# Replacements in a minibinder against a Synechococcales nucleotidyltransferase domain

A tryptophan on a β-strand is the only aromatic residue at this site on a nucleotidyltransferase domain-containing protein from Synechococcales. Around it lie leucines and polar residues from helices and strands, which an 85-residue minibinder faces with its first and third helices.

Target sequence: MAPLDPHHAVLRRQWAAEVRQLEQRRLQLLSAAAEAAGCLRRRWPCLKEVWLFGSVLESKRFRRHSDIDLAVEGLAPADQSEAMGLVEQVLDRNLETAGEPGCSIDLVRLEDLDPHWRQRIRQRALQLA

Starting binder: HDEAEAIELAIEIAYQLMNIALQILRRANKAKGGHHHAHDKKASIVSKFAKSPSVRRALLRLIQFLGKLLKKLAALLEEAEEDDQ

Predicted structure:
């Protein structure tokens, strides 16, 4: 078996580094989402549940452009914009410190989802609070 | 030098621990979604362990702590690399 071409070895190392960096971004976002859930509970103590769902939970599905998806129960509709902004602030702060580009977030109220969707989230998502 | 390498190793270990904690938390969820009560006789100790509310809280706190630690380690690594120049 012939030794590897130096160009192929360099490219393989760069690809491995990029895979590692994507996994690090996913886990950084996981940690930031857990922090954001804590901030949400402190701002709205009556919140019942905070869930993280979507591709961030699965390394095979996660991409650099993946959103952060949160579902909450016990948040009044009037508070949804403020809650979204609070999560954005926490994520932006964490990503800036890590030197990472920003991330889009989606925050939904469980009360606004049909019962089938609510059940799927609770069965497949990660409860952060 | 050796300081930067030690810091890089600590960073890698921290990420590995966060991923393990996530995998444990997710295994408990998969056991719930299976709905195989008649066949749950062989449920793993890990699945039962991760279903405990106190264990779940501890794993989530660990993930948060490791995230904060990673920020500090990244700053230390940057200082170590600057000193080498």
């Amino acid at each position: 078996m012939a030794p590897l071409d130096p160009h192929h070895a360099v490219l393989r190392r760069q690809w491995a580094a990029e895979v590692r960096q994507l996994e690090q971004r996913r886990l950084q976002l996981l940690s930031a989402a857990a922090e954001a859930a804590g901030c949400l509970r402190r701002r709205w103590p009556c919140l019942k549940e905070v869930w993280l769902f979507g591709s961030v939970l699965e390394s095979k599905r996660f991409r650099r452009h993946s959103d952060i998806d949160l579902a909450v129960e016990g948040l009044a509709p009037a508070d949804q914009s403020e809650a979204m902004g609070l999560v954005e602030q926490v994520l932006d702060r964490n990503l800036e410190t890590a030197g990472e580009p920003g991330c889009s977030i989606d925050l939904v109220r469980l009360e606004d989802l049909d019962p089938h969707w609510r059940q799927r989230i609770r069965q497949r998502a990660l409860q952060l609070a | 030098h050796d300081e930067a390498e030690a810091i890089e190793l600590a960073i890698e270990i921290a990420y590995q621990l966060m991923n393990i904690a996530l995998q444990i938390l997710r295994r408990a969820n998969k056991a719930k979604g299976g709905h195989h009560h008649a066949h749950d006789k062989k449920a793993s100790i890990v699945s039962k362990f991760a279903k405990s509310p106190s264990v779940r809280r501890a794993l989530l706190r660990l993930i948060q702590f490791l995230g904060k630690l990673l920020k500090k380690l990244a700053a230390l690594l940057e200082e170590a690399e600057e000193d080498d120049q």

Every structure here is computed, and each reported effect rests on a predicted assessment of the interface, with nothing measured. Each candidate is made from the current lead, initially the starting binder, and compared with it.

## R56L

Binder Arg56, in helix 3, only grazes target Leu126 and Gln127. The model says R56L weakens the interface, and it finds no reliable pose. Such light contact does little to explain the loss, though a long polar side chain may suit this strand better than leucine.

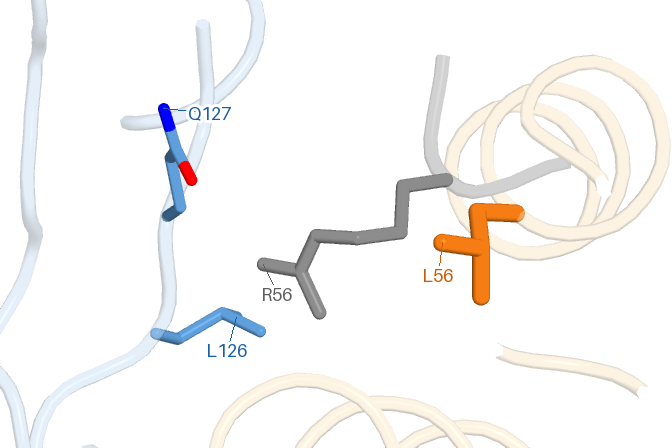
R56L beside target Leu126 and Gln127, with the old side chain gray, the new one orange and target residues blue. These views use one predicted model apiece and draw its polar contacts as dashes; the description keeps to bonds found in a majority of the models.

## L60Y/Q64M

In binder helix 3, Leu60 rests on target Leu128, while Gln64 lies against target Ala34 and hydrogen-bonds to its backbone. According to the structural model, L60Y/Q64M decreases binding. The binder's placement becomes uncertain. Tyrosine may fit poorly, or methionine's inability to keep that bond may matter; the pair cannot be separated.

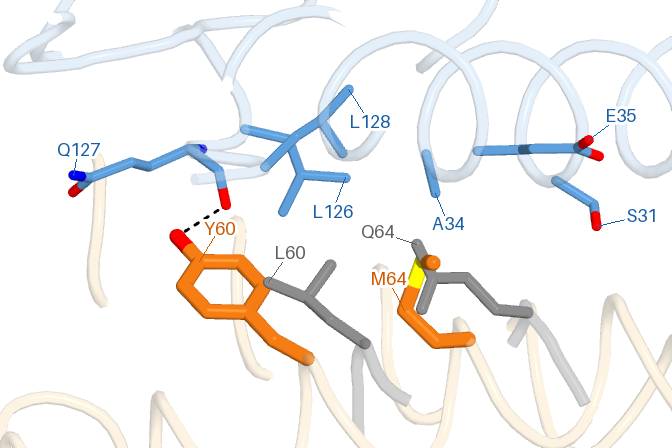
L60Y/Q64M near target Ala34, Glu35 and Leu128.

## I63V

Binder Ile63 sits against target Leu30 and Ser31, and its backbone hydrogen-bonds to the serine. Predicted binding, given I63V, drops, and no dependable pose emerges. Valine is just one carbon smaller, which suggests that the packing needs isoleucine's full reach.

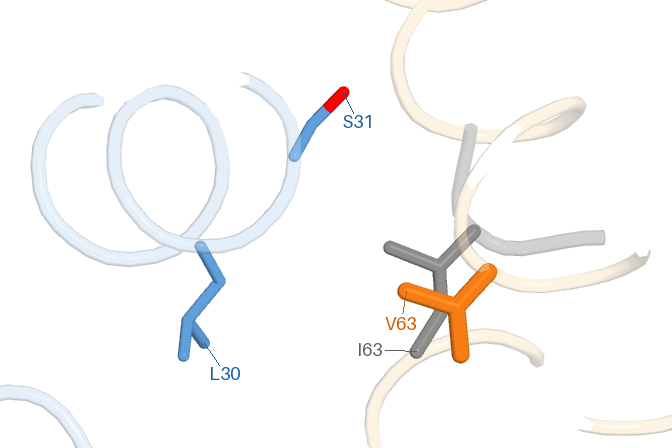
I63V at target Leu30 and Ser31.

## L25F

Binder Leu25, in helix 1, leans on target Leu126. The model says L25F weakens the interface. It cannot place the binder with confidence, perhaps because a rigid ring is too large for this leucine pairing.

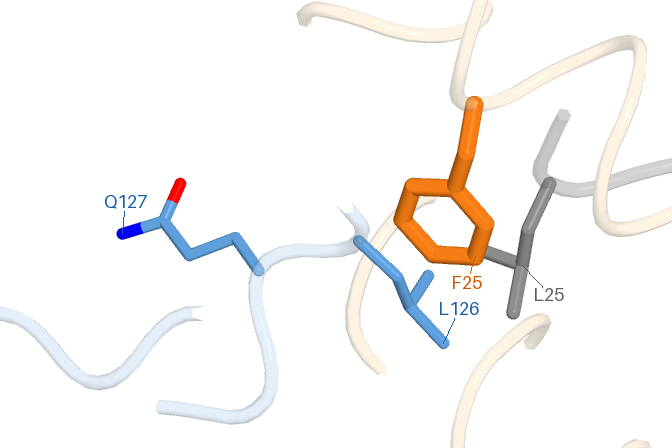
L25F next to target Leu126 and Gln127.

## L22V/I63Q

Binder Leu22 nestles among target Leu30, Leu57 and Leu126, and binder Ile63 covers Leu30 and Ser31. According to the structural model, L22V/I63Q decreases binding, leaving the pose unresolved. Shortening one side chain and making the other polar could each spoil the hydrophobic cover over Leu30.

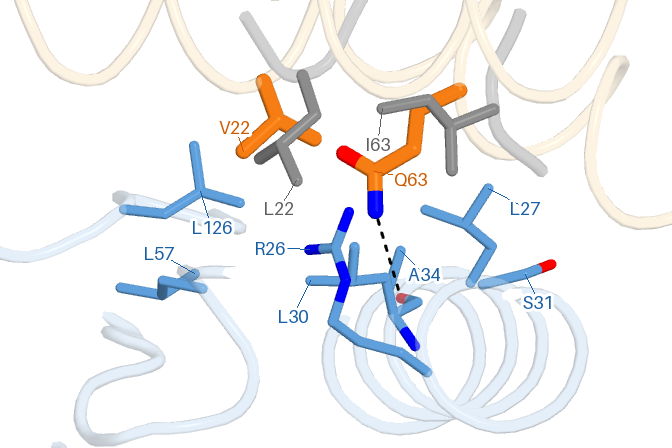
L22V/I63Q around target Leu30, Ser31, Leu57 and Leu126.

## R26Q

Binder Arg26 lies against target Leu57, hydrogen-bonds to its backbone and forms a salt bridge with target Glu58. Predicted binding, given R26Q, rises, and this candidate becomes the current lead. Glutamine keeps only the backbone bond. The contacts do not explain the gain, but a shorter, neutral side chain may be easier to accommodate.

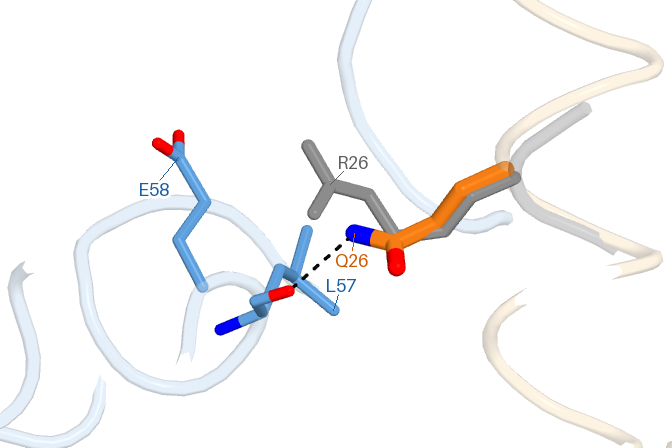
R26Q beside target Leu57 and Glu58.

## Q64Y

In the current lead, binder Gln64 rests on target Ala34. The model says Q64Y greatly weakens the interface. No trustworthy pose remains, so the aromatic ring is plausibly too bulky this close to the target helix.

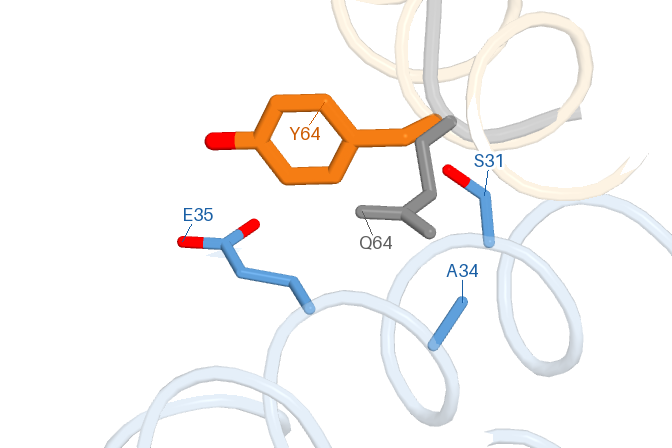
Q64Y facing target Ser31, Ala34 and Glu35.

## Y15H/L22F

Binder Tyr15 stretches along target Gln24, Leu27 and Gln28, hydrogen-bonding to Gln28, while binder Leu22 now contacts Leu30. According to the structural model, Y15H/L22F sharply decreases binding, and the placement is unreliable. Histidine may fall short of Gln28, phenylalanine may crowd Leu30, or both.

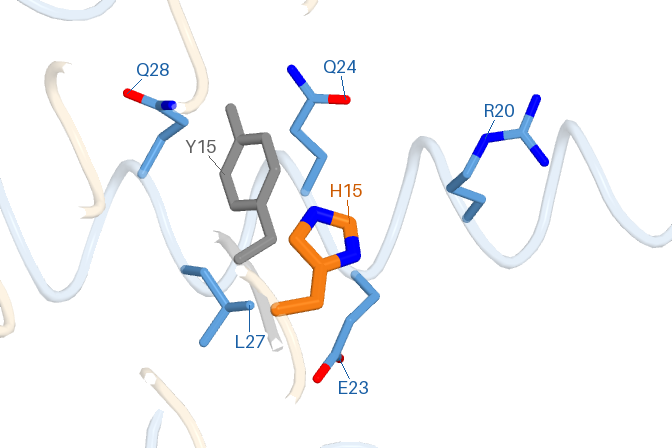
Y15H near target Gln24, Leu27 and Gln28.

## L9M/N29Q

Binder Leu9 has no lasting target contact, and binder Asn29 hydrogen-bonds to the backbone of target Ala125. Predicted binding, given L9M/N29Q, rises, so both replacements enter the current lead. Met9 also lacks steady contact, Gln29 keeps the bond, and binder Gln64 gains packing on target Glu35. A longer amide might let the binder settle more comfortably, although neither replacement is tested alone.

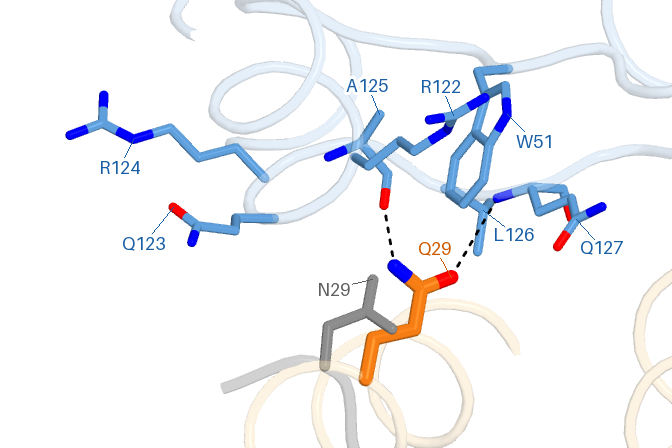
N29Q by target Trp51, Ala125, Leu126 and Gln127.

## Y15F/N19H

Binder Tyr15 hydrogen-bonds to target Gln28, while binder Asn19 bonds to target Arg26 and touches Leu27. The model says Y15F/N19H severely weakens the interface. Phe15 preserves the ring's packing but has no hydroxyl for Gln28. His19 bonds to target Glu23 instead, and binder Met18 loses contact with target Ser31. The original hydrogen bonds probably help align helix 1, though their separate contributions are unknown.

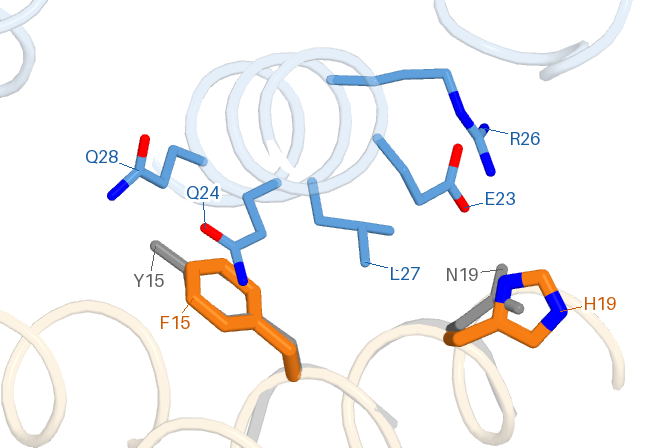
Y15F/N19H along target Glu23, Arg26, Leu27 and Gln28.

## L22E/G67V

Binder Leu22 lies on target Leu30, and binder Gly67 just brushes target Ser31. According to the structural model, L22E/G67V strongly decreases binding, with no credible pose. Burying a charge against leucine is likely costly, and valine may not fit where glycine sits.

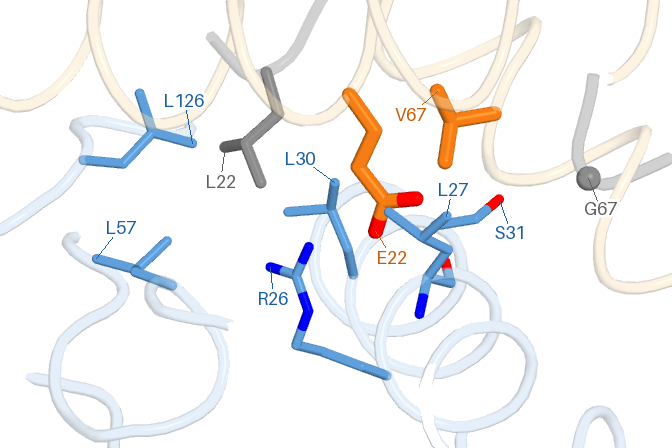
L22E/G67V laid onto the earlier design's pose, near target Leu30 and Ser31.

## L22M

This replacement changes only binder Leu22, which contacts target Leu30. Predicted binding, given L22M, drops steeply. Methionine still reaches Leu30, but the pose shifts. Binder Gln29 gains packing on target Gln127, while binder Tyr15 loses its hold on Gln28 and binder Gln26 its bond to Leu57. Hydrophobicity alone seems insufficient: leucine's branched shape may set the position of the helix.

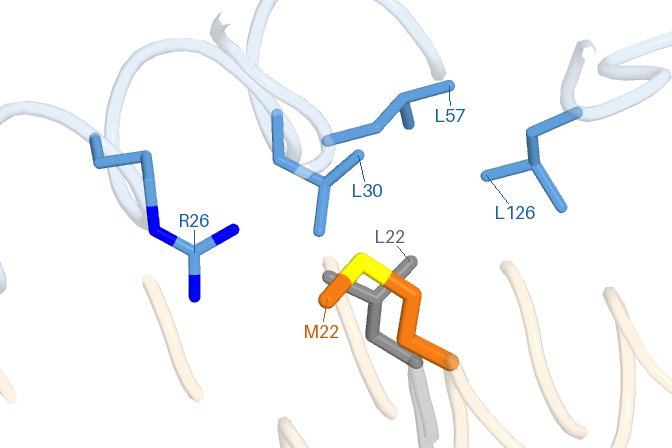
L22M among target Arg26, Leu30, Leu57 and Leu126.

## Q64A/K71L

Binder Gln64 covers target Ala34 and Glu35, while binder Lys71 lies along target Asn94 and Thr97 and hydrogen-bonds to Asn94. The model says Q64A/K71L greatly weakens the interface. Ala64 only skims Ser31, Leu71 meets Thr97 and Ala98 without that bond, and binder Tyr15 stops packing on Gln28. Either replacement could loosen the hold of helix 3.

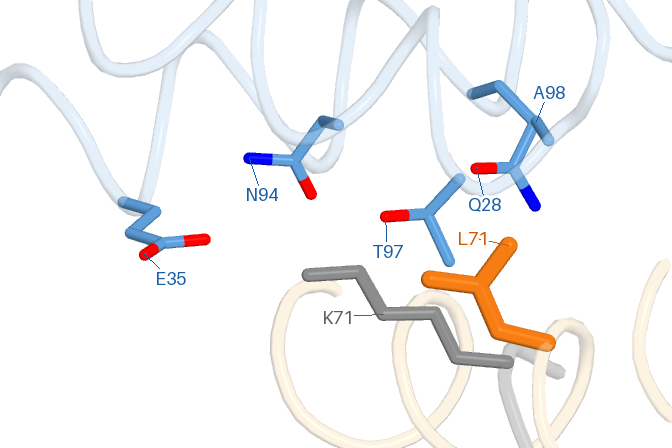
K71L near target Asn94, Thr97 and Ala98.

## N19Y/Q29L

Binder Asn19 hydrogen-bonds to target Arg26 and touches Leu27, and binder Gln29 bonds to the backbone of target Ala125. According to the structural model, N19Y/Q29L decreases binding. Tyr19 makes only glancing contact with Glu23, Arg26 and Leu27, while Leu29 settles against Ala125 and Leu126. The new packing apparently does not repay the lost hydrogen bonds.

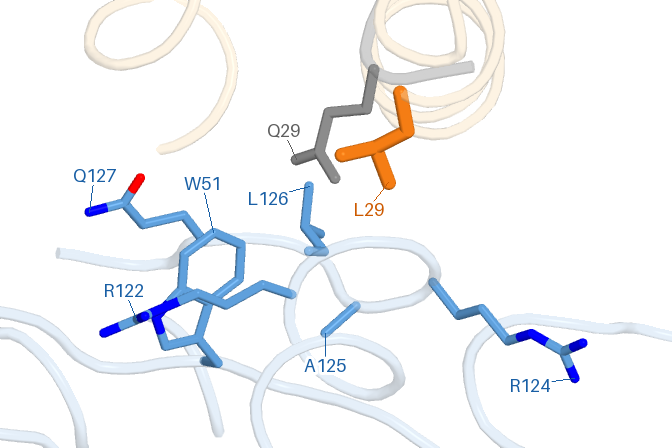
Q29L beside target Trp51, Ala125 and Leu126.

## Q26I/Q64I

Binder Gln26 hydrogen-bonds to the backbone of target Leu57, and binder Gln64 rests on target Ala34 and Glu35. Predicted binding, given Q26I/Q64I, rises, and the pair joins the current lead. Ile26 hardly reaches Leu57, so that bond appears dispensable. Ile64 keeps glutamine's partners and may offer them a better-fitting nonpolar surface, but the gain cannot be assigned to either replacement.

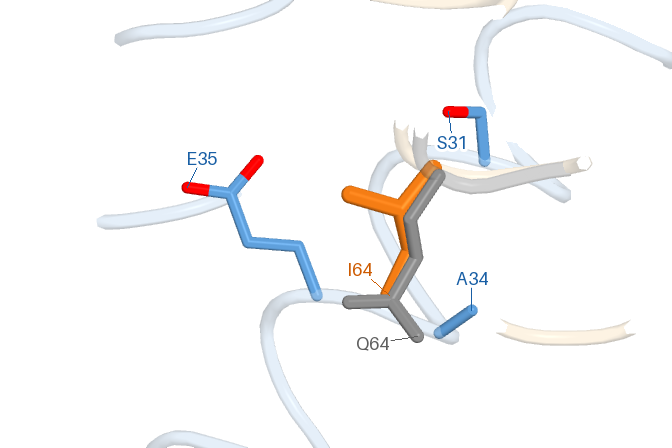
Q64I against target Ser31, Ala34 and Glu35.

## L60Q/G67Q

Binder Leu60 contacts target Leu128, and binder Gly67 lightly touches target Ser31. The model says L60Q/G67Q severely weakens the interface, and the pose becomes uncertain. Glutamine is a poor hydrophobic partner for Leu128, and position 67 may have no room for a side chain.

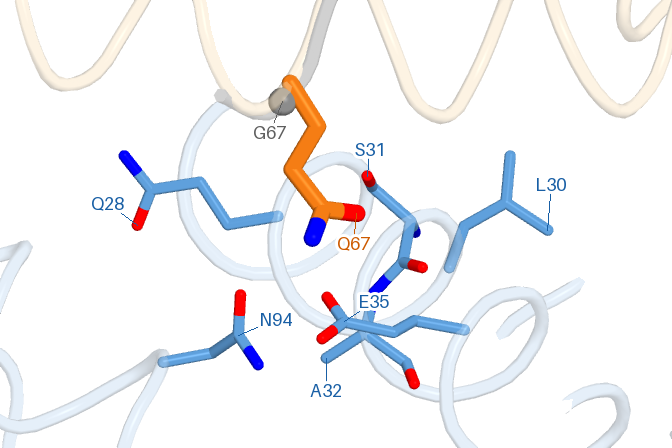
L60Q/G67Q laid onto the earlier design's pose, with Gln67 near target Ser31 and Glu35.

## The resulting design

The best design overall carries L9M/R26I/N29Q/Q64I. Its modelled interface is confident, and it is predicted to bind far better than the starting binder.

Final binder: HDEAEAIEMAIEIAYQLMNIALQILIRAQKAKGGHHHAHDKKASIVSKFAKSPSVRRALLRLIIFLGKLLKKLAALLEEAEEDDQ

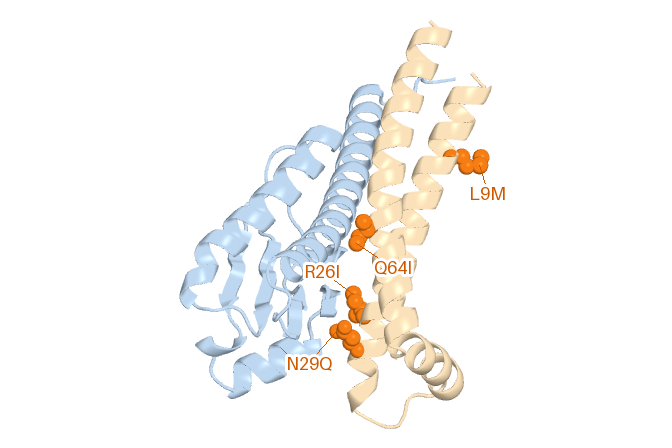
The whole final complex, with the target pale blue, the binder pale orange and side chains that differ from the start as orange spheres.

## What this target wants from a binder

The predictions favor a closely fitted aliphatic core. Binder Leu22 and Ile63 cover target Leu30, binder Met18 meets Leu27 and Ser31, and binder Leu25 and Leu60 pair with Leu126 and Leu128. Even the conservative L22M, I63V and L25F lower predicted binding.

Around that core, they favor hydrogen-bonding side chains: binder Tyr15 for target Gln28, Asn19 for Arg26, and Lys71 for Asn94. In the final model, binder Gln29 bonds to the backbones of Ala125 and Gln127, and binder Arg56 to that of Gln127. Of these polar positions, only 56 is tested alone.

Binder position 26 does well with a neutral residue and appears not to need its salt bridge. Position 64 seems to suit a medium-sized side chain such as isoleucine. The predictions argue against aromatic rings at 25 or 64 and, less firmly because the evidence comes from paired replacements, against polar residues in the core or any enlargement of Gly67.